Nanobody variants against diadenosine tetraphosphate hydrolase

The target was diadenosine tetraphosphate (Ap4A) hydrolase: MSRCIFCDIKDNPDNIVVQNELAFAIYDKHPVSKGHILVIPKRHFDSFFEATEEEIVRLYQLINECKKIIDEQFKPSGYNVGVNVGYDAGQTVFHLHIHLIPRYKGDTTHPIGSGIRHIKD

The starting nanobody, numbered sequentially along the chain, was: QVQLQESGGGLVQPGGSLRLSCAASGFTLSDYLSYWVRQAPEKGLEWVSTILAESGIAYYKDSVKGRFTVSRDNAKNTLYLQMNSLKPEDAAQYYCAKFSVDENDGGTVTVSRGQGTQVTVSS

This is the structural model for those sequences.
Amino acid sequence: MSRCIFCDIKDNPDNIVVQNELAFAIYDKHPVSKGHILVIPKRHFDSFFEATEEEIVRLYQLINECKKIIDEQFKPSGYNVGVNVGYDAGQTVFHLHIHLIPRYKGDTTHPIGSGIRHIKD
Amino acid sequence: QVQLQESGGGLVQPGGSLRLSCAASGFTLSDYLSYWVRQAPEKGLEWVSTILAESGIAYYKDSVKGRFTVSRDNAKNTLYLQMNSLKPEDAAQYYCAKFSVDENDGGTVTVSRGQGTQVTVSS
Repeated sequence: MSRCIFCDIKDNPDNIVVQNELAFAIYDKHPVSKGHILVIPKRHFDSFFEATEEEIVRLYQLINECKKIIDEQFKPSGYNVGVNVGYDAGQTVFHLHIHLIPRYKGDTTHPIGSGIRHIKD
Repeated sequence: QVQLQESGGGLVQPGGSLRLSCAASGFTLSDYLSYWVRQAPEKGLEWVSTILAESGIAYYKDSVKGRFTVSRDNAKNTLYLQMNSLKPEDAAQYYCAKFSVDENDGGTVTVSRGQGTQVTVSS
């Protein structure tokens, strides 16, 4: 029986940055930017919209802890926080993971911003 | 060569205390995000604590909060884990580790970990 990659990491956490009772955080294996973290619920479910309210609170708390860690280590000037929900939105691992992507001055050439409006391009 | 060497494990009764050490060589410990993990027999690894490089702010697994304290002595280039009020559930091989970020390849992260030190809690 095949296992979810994030469930395997939860059970053998070689690279956990921090965790709490319901969630854990790891550095992305293929980072968009230095310090790119994934914040992941311990329970296996696919969609952001399937999270319980308690899970959302714990995920948010862990995102904030990760932001403090990244702020100290890399001093970014901004962040993108987002999720891919569903195959057509680019989800390829069907265990919810929230991207915390640090941004730095000069890391894009877009004159009006590189944020969420450019997901399709 | 980057090396981490844990020591200070041993046999202790429930309620007892131990202080683990992690001596670092080949790098400056306070430049890196460091952490402790543990592995009990027939179980996977379990995250215990993370300590920030410069500030030394620490984060702990809920079941060890208030009992375990991580600290760093920069002059000795050594990380410590003070474990108080030990329980049978704390018995494990304990490892210290650090994260390294490769600035040249877009931020790929690697982990360096020692060989571990054994903590046994029994009467």

Every structure and binding outcome here was predicted by computation, and none came from an assay.

1. The predicted effect of Y59L on binding was strongly negative against the starting design, our first reference. In the nanobody's CDR2, Y59 had rested against the target's V18, E65 and I69, spanning a strand and a helix. With leucine there, the model could not place the nanobody with confidence. A shorter, branched side chain probably could not cover the surface that the flat ring did.

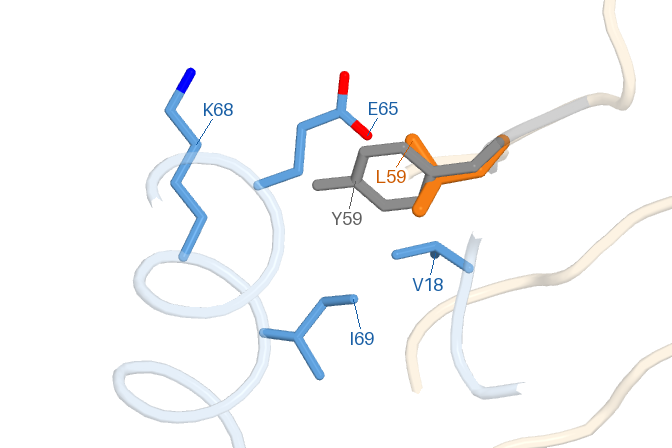
Y59L, laid onto the reference's pose, with the old side chain in gray, the new one in orange and target residues V18, E65, K68 and I69 in blue. Only one of the repeated predictions is pictured each time, with dashes for its possible hydrogen bonds; a bond that most other predictions lack is treated as absent in the text.

2. S55H made predicted binding much weaker than the reference's. S55, also in CDR2, had hydrogen-bonded to the target's helix residue E72 through both its backbone and its hydroxyl. The mutant gave no reliable complex, so its contacts could not be read. Serine is small enough to hold a carboxylate close to the main chain, an arrangement that an imidazole ring would plausibly disrupt.

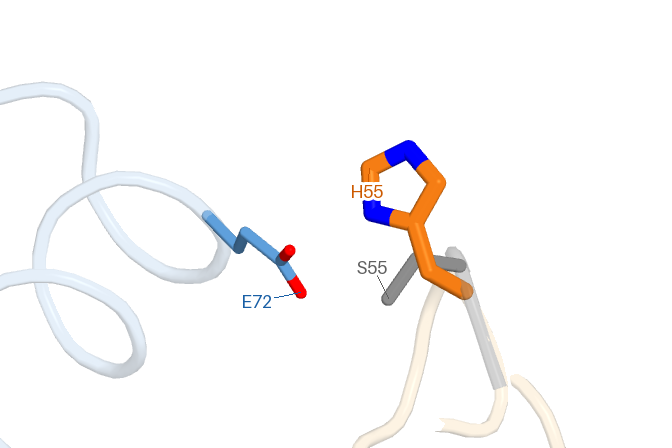
S55H beside the target's E72.

3. Benchmarked against the reference, the V109W mutant ranked about equally for predicted binding, and it was not kept. V109, in CDR3, had leaned on the target's Y27. Tryptophan retained that contact, reached the target's N15 and K29, and hydrogen-bonded to the backbone of its D28. Meanwhile, the nanobody's L33 came away from target I69, and its F99 from target N15 and V17. The gains and losses may have cancelled.

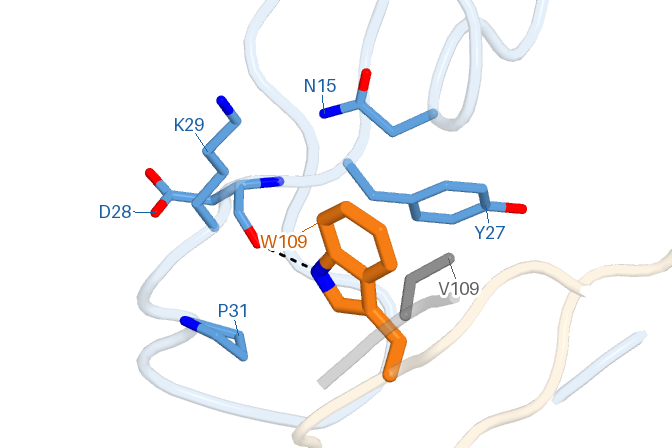
V109W among target residues N15, Y27, D28, K29 and P31.

4. Next came S55F. Relative to the reference, the computed affinity was sharply lowered. Phenylalanine has no hydroxyl to replace the one that serine offered the target's E72, and no trustworthy binding arrangement emerged. As with histidine, the likely trouble was a bulky ring where a small hydrogen-bond donor had fitted.

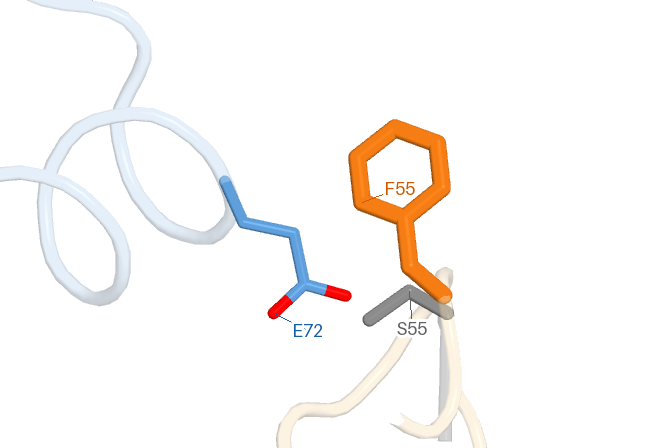
S55F shown with E72 of the target.

5. For Y59Q, the model expected binding to fall far below that of the reference. Tyrosine's packing against the target's V18, E65 and I69 gave way to a complex too uncertain to interpret. Neither polar glutamine nor nonpolar leucine had stood in for tyrosine, which suggested that the size and shape of the ring mattered.

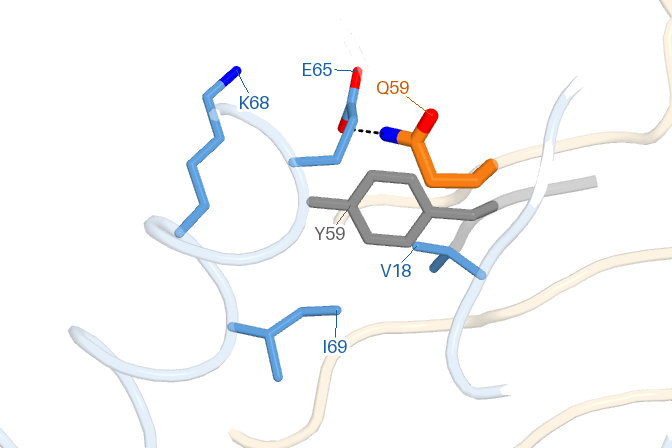
Y59Q with target residues V18, E65, K68 and I69.

6. By the model's reckoning, the L33F mutant was a far weaker binder than the reference. L33, in CDR1, had nestled against the target's Y27 and I69, whereas the mutant found no convincing position on the target. Both side chains are hydrophobic, so the difficulty was probably one of fit, with too little room for a rigid ring.

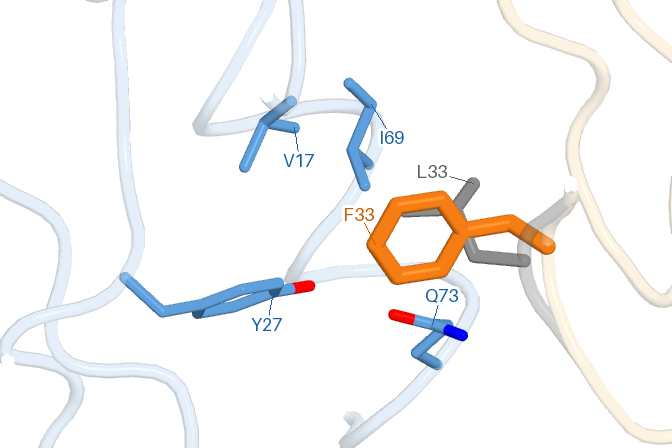
L33F with target residues V17, Y27, I69 and Q73.

7. The effect of Y35R on predicted binding was positive, and this mutant became the reference. At this CDR1 position, tyrosine had hydrogen-bonded to the backbone of the target's D14. Arginine bonded to the backbone of both D14 and I16 on the target. Its flexible chain ends in a guanidinium group rich in donors, which likely suited the exposed carbonyls along this stretch.

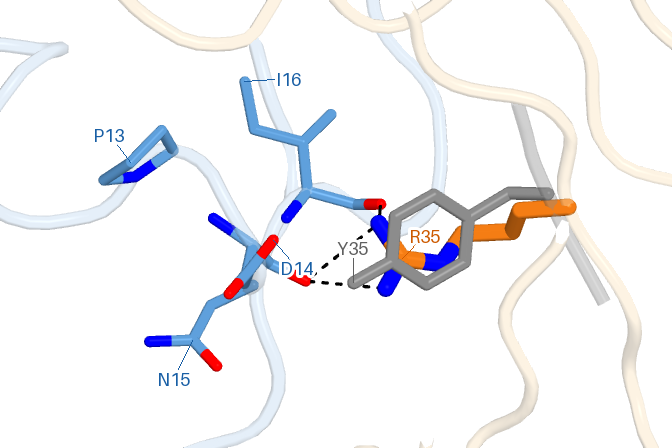
Y35R alongside target residues P13, D14, N15 and I16.

8. L52Y made modelled binding far weaker than that of the new reference. L52, in CDR2, had lain against I69 and E72 on the target's helix. With tyrosine, the model no longer settled on a dependable complex. The longer aromatic side chain may have crowded the helix, close to where the nanobody's S55 held it.

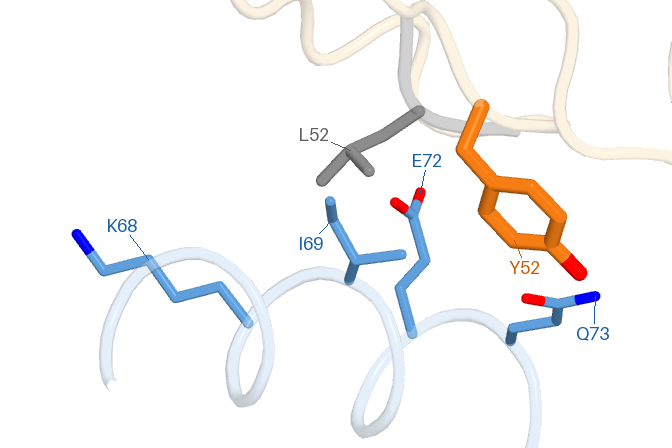
L52Y with target residues K68, I69, E72 and Q73.

9. Set against the reference, the V109M mutant ranked higher for predicted binding, so the reference now carried Y35R+V109M. Valine had touched only Y27 on the target, while methionine touched F74 as well. The nanobody's E103 lost its packing against target K34. A slender, flexible, nonpolar chain seemed well suited to reaching both aromatic rings.

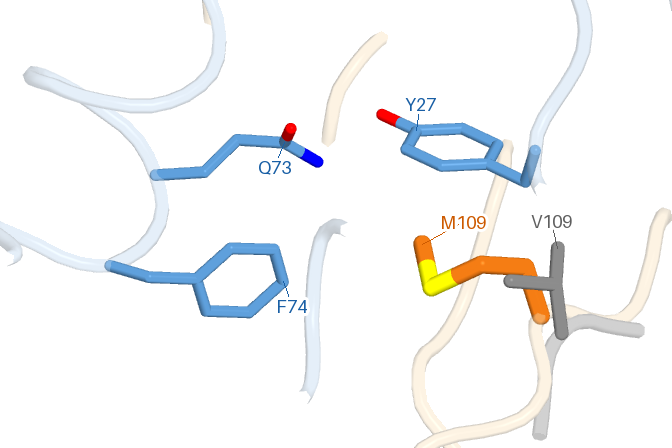
V109M with target residues Y27, Q73 and F74.

10. Then came M109W. Relative to the reference, predicted affinity was lowered, and methionine stayed. Tryptophan met the same target residues, Y27 and F74. Elsewhere, the nanobody's R35 gained a hydrogen bond to the backbone of target P13, and its L45 lost touch with target D14. These contacts did not explain the drop, though they showed that reaching the target's F74 was not sufficient.

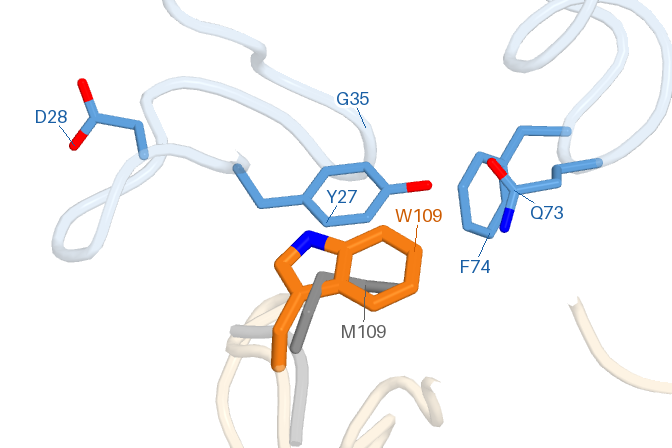
M109W with target residues Y27, D28, G35, Q73 and F74.

11. For V111G, the model expected binding to fall, and the reference stood. V111, in CDR3, had only grazed the target's D14 and N15, and glycine made no lasting contact. The changes spread further: the nanobody's E103 lost its salt bridge to target K34, its M109 left target Y27, and its L45 left target D14. New contacts from the nanobody's R35 to target P13 and D14, and from its V101 to target Y27, did not compensate. Valine may have been bracing CDR3 in a way that flexible glycine could not.

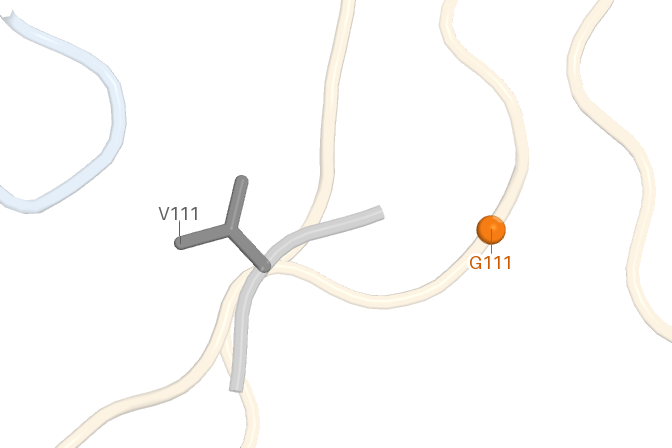
V111G, with the earlier nanobody laid onto the mutant's pose.

12. In the model's estimation, the A53P mutant was a stronger binder than the reference, and Y35R+A53P+V109M was carried forward. In CDR2, A53 had made a backbone hydrogen bond to the target's E72. Proline, which has no amide hydrogen, pressed against that glutamate instead. Target D14 also gained contact with the nanobody's V111 and lost it with the nanobody's L45. Proline restricts the backbone, so it may have held the loop in a binding shape well enough to outweigh the lost bond.

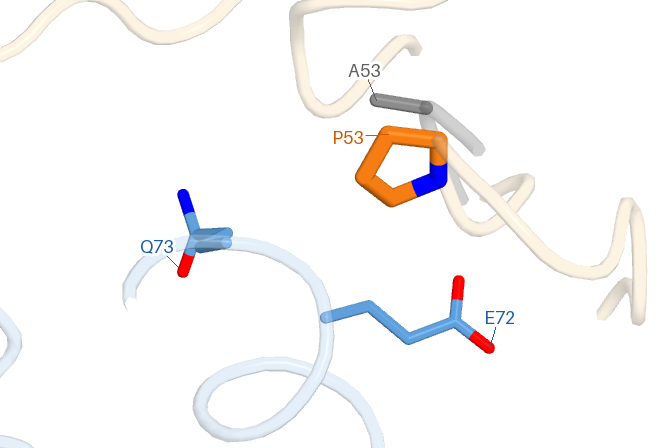
A53P beside the target's E72 and Q73.

13. The computed effect of M109W, now on the reference containing P53, was negative. Where methionine had spanned the target's Y27 and F74, tryptophan lay against its N15 and Y27, hydrogen-bonded to the Y27 backbone and gave up F74. Tryptophan had thus trailed methionine in different arrangements, perhaps because its rigid ring adapted less well to this surface.

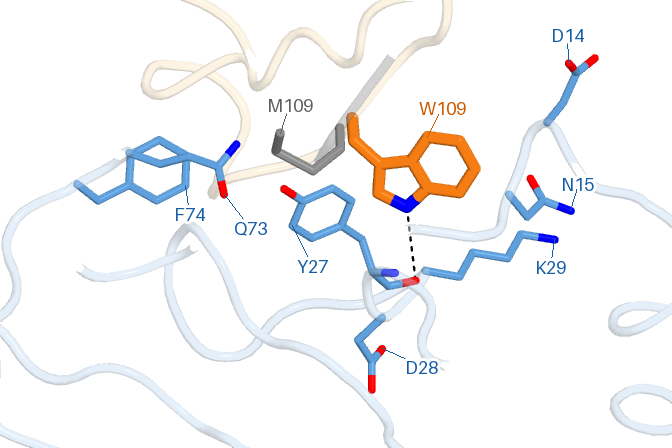
M109W amid target residues including N15, Y27, K29 and F74.

14. S55R made predicted binding much weaker than the reference's. Arginine kept the backbone hydrogen bond to the target's E72 but did not replace the bond from serine's hydroxyl, and it formed no salt bridge despite the opposite charges. The nanobody's L52 parted from target K68 and its P53 from target E72, although its Y59 gained a hydrogen bond to target E65. Together with histidine and phenylalanine, this suggested that small size and hydrogen-bond geometry counted for more here than charge.

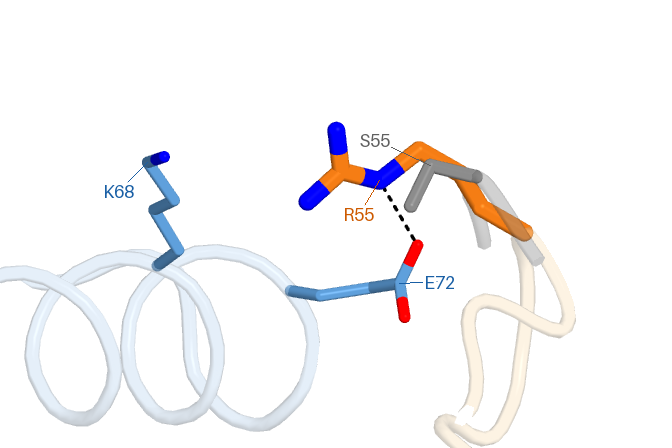
S55R with the target's K68 and E72.

15. Compared with the reference, the F99I mutant ranked lower for modelled binding. F99, in CDR3, had covered the target's N15, I16, V17 and Y27, while isoleucine held no consistent contact. The nanobody also lost the bond from R35 to the backbone of target D14, the packing of W47 against target I16, and the salt bridge from E103 to target K34. It gained a salt bridge from D62 to target R58, along with contacts from V101 to target Y27 and from M109 to target N15. The phenyl ring probably filled a space that isoleucine could not, steadying its neighbors as well.

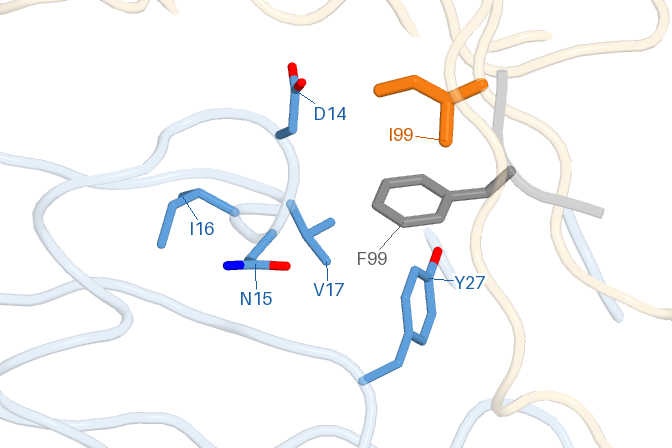
F99I with target residues D14, N15, I16, V17 and Y27.

16. With M109Y, the expected affinity was lowered relative to the reference, and methionine was retained. Tyrosine stayed against the target's Y27 and hydrogen-bonded to the backbone of its G35, but lacked methionine's contact with target F74. As with tryptophan, an aromatic ring seemed a poorer fit than a pliable chain, even when it added a hydrogen bond.

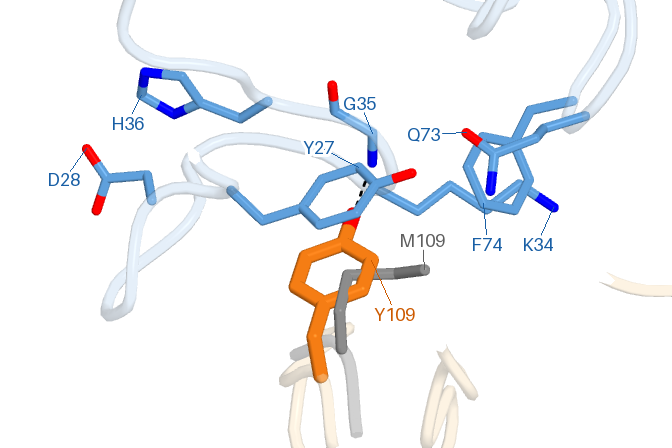
M109Y amid target residues including Y27, K34, G35 and F74.

The best design overall was Y35R+A53P+V109M. It was predicted to bind far better than the starting nanobody, and its interface was modelled with confidence.

Its sequence was: QVQLQESGGGLVQPGGSLRLSCAASGFTLSDYLSRWVRQAPEKGLEWVSTILPESGIAYYKDSVKGRFTVSRDNAKNTLYLQMNSLKPEDAAQYYCAKFSVDENDGGTMTVSRGQGTQVTVSS

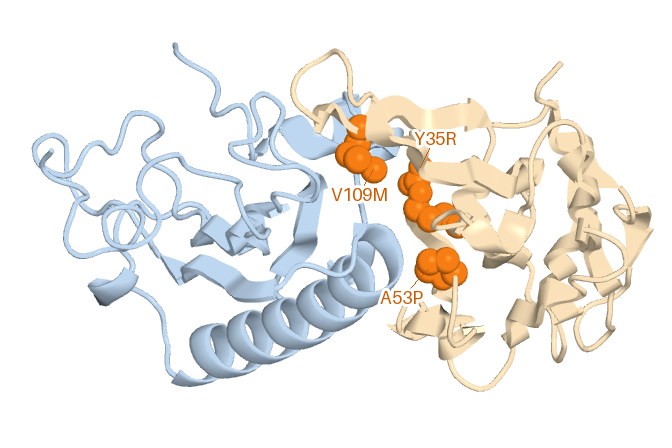
The whole final complex, with the target in pale blue, the nanobody in pale orange and the side chains changed by Y35R+A53P+V109M as orange spheres.

So what did this target want from a binder? Along the target's helix, around I69 and E72, the predictions favored a close fit from compact nanobody side chains: leucine at 33 and 52, proline at 53, and serine at 55 to hydrogen-bond to the glutamate. They favored aromatic rings at nanobody positions 59 and 99, with tyrosine spanning the target's strand and helix, and phenylalanine covering its N15 to V17 and Y27. They also preferred arginine at 35, donating to the target's backbone at D14 and I16, and methionine at 109, reaching the target's Y27 and F74.

Other modelled contacts supported these, though no mutation tested them. The nanobody's W47 and T50 lay along the target strand around V18, and its E54, E103 and R113 formed salt bridges with the target's K75, K34 and D14, respectively.

The predictions weighed most heavily against bulkier side chains at nanobody positions 33, 52 and 55, and against losing the ring at 59. They also disfavored isoleucine at 99, aromatic replacements for methionine at 109, and glycine at 111, even though valine there made only light contact. On the whole, they favored side chains sized to the space available over larger ones that merely added contacts.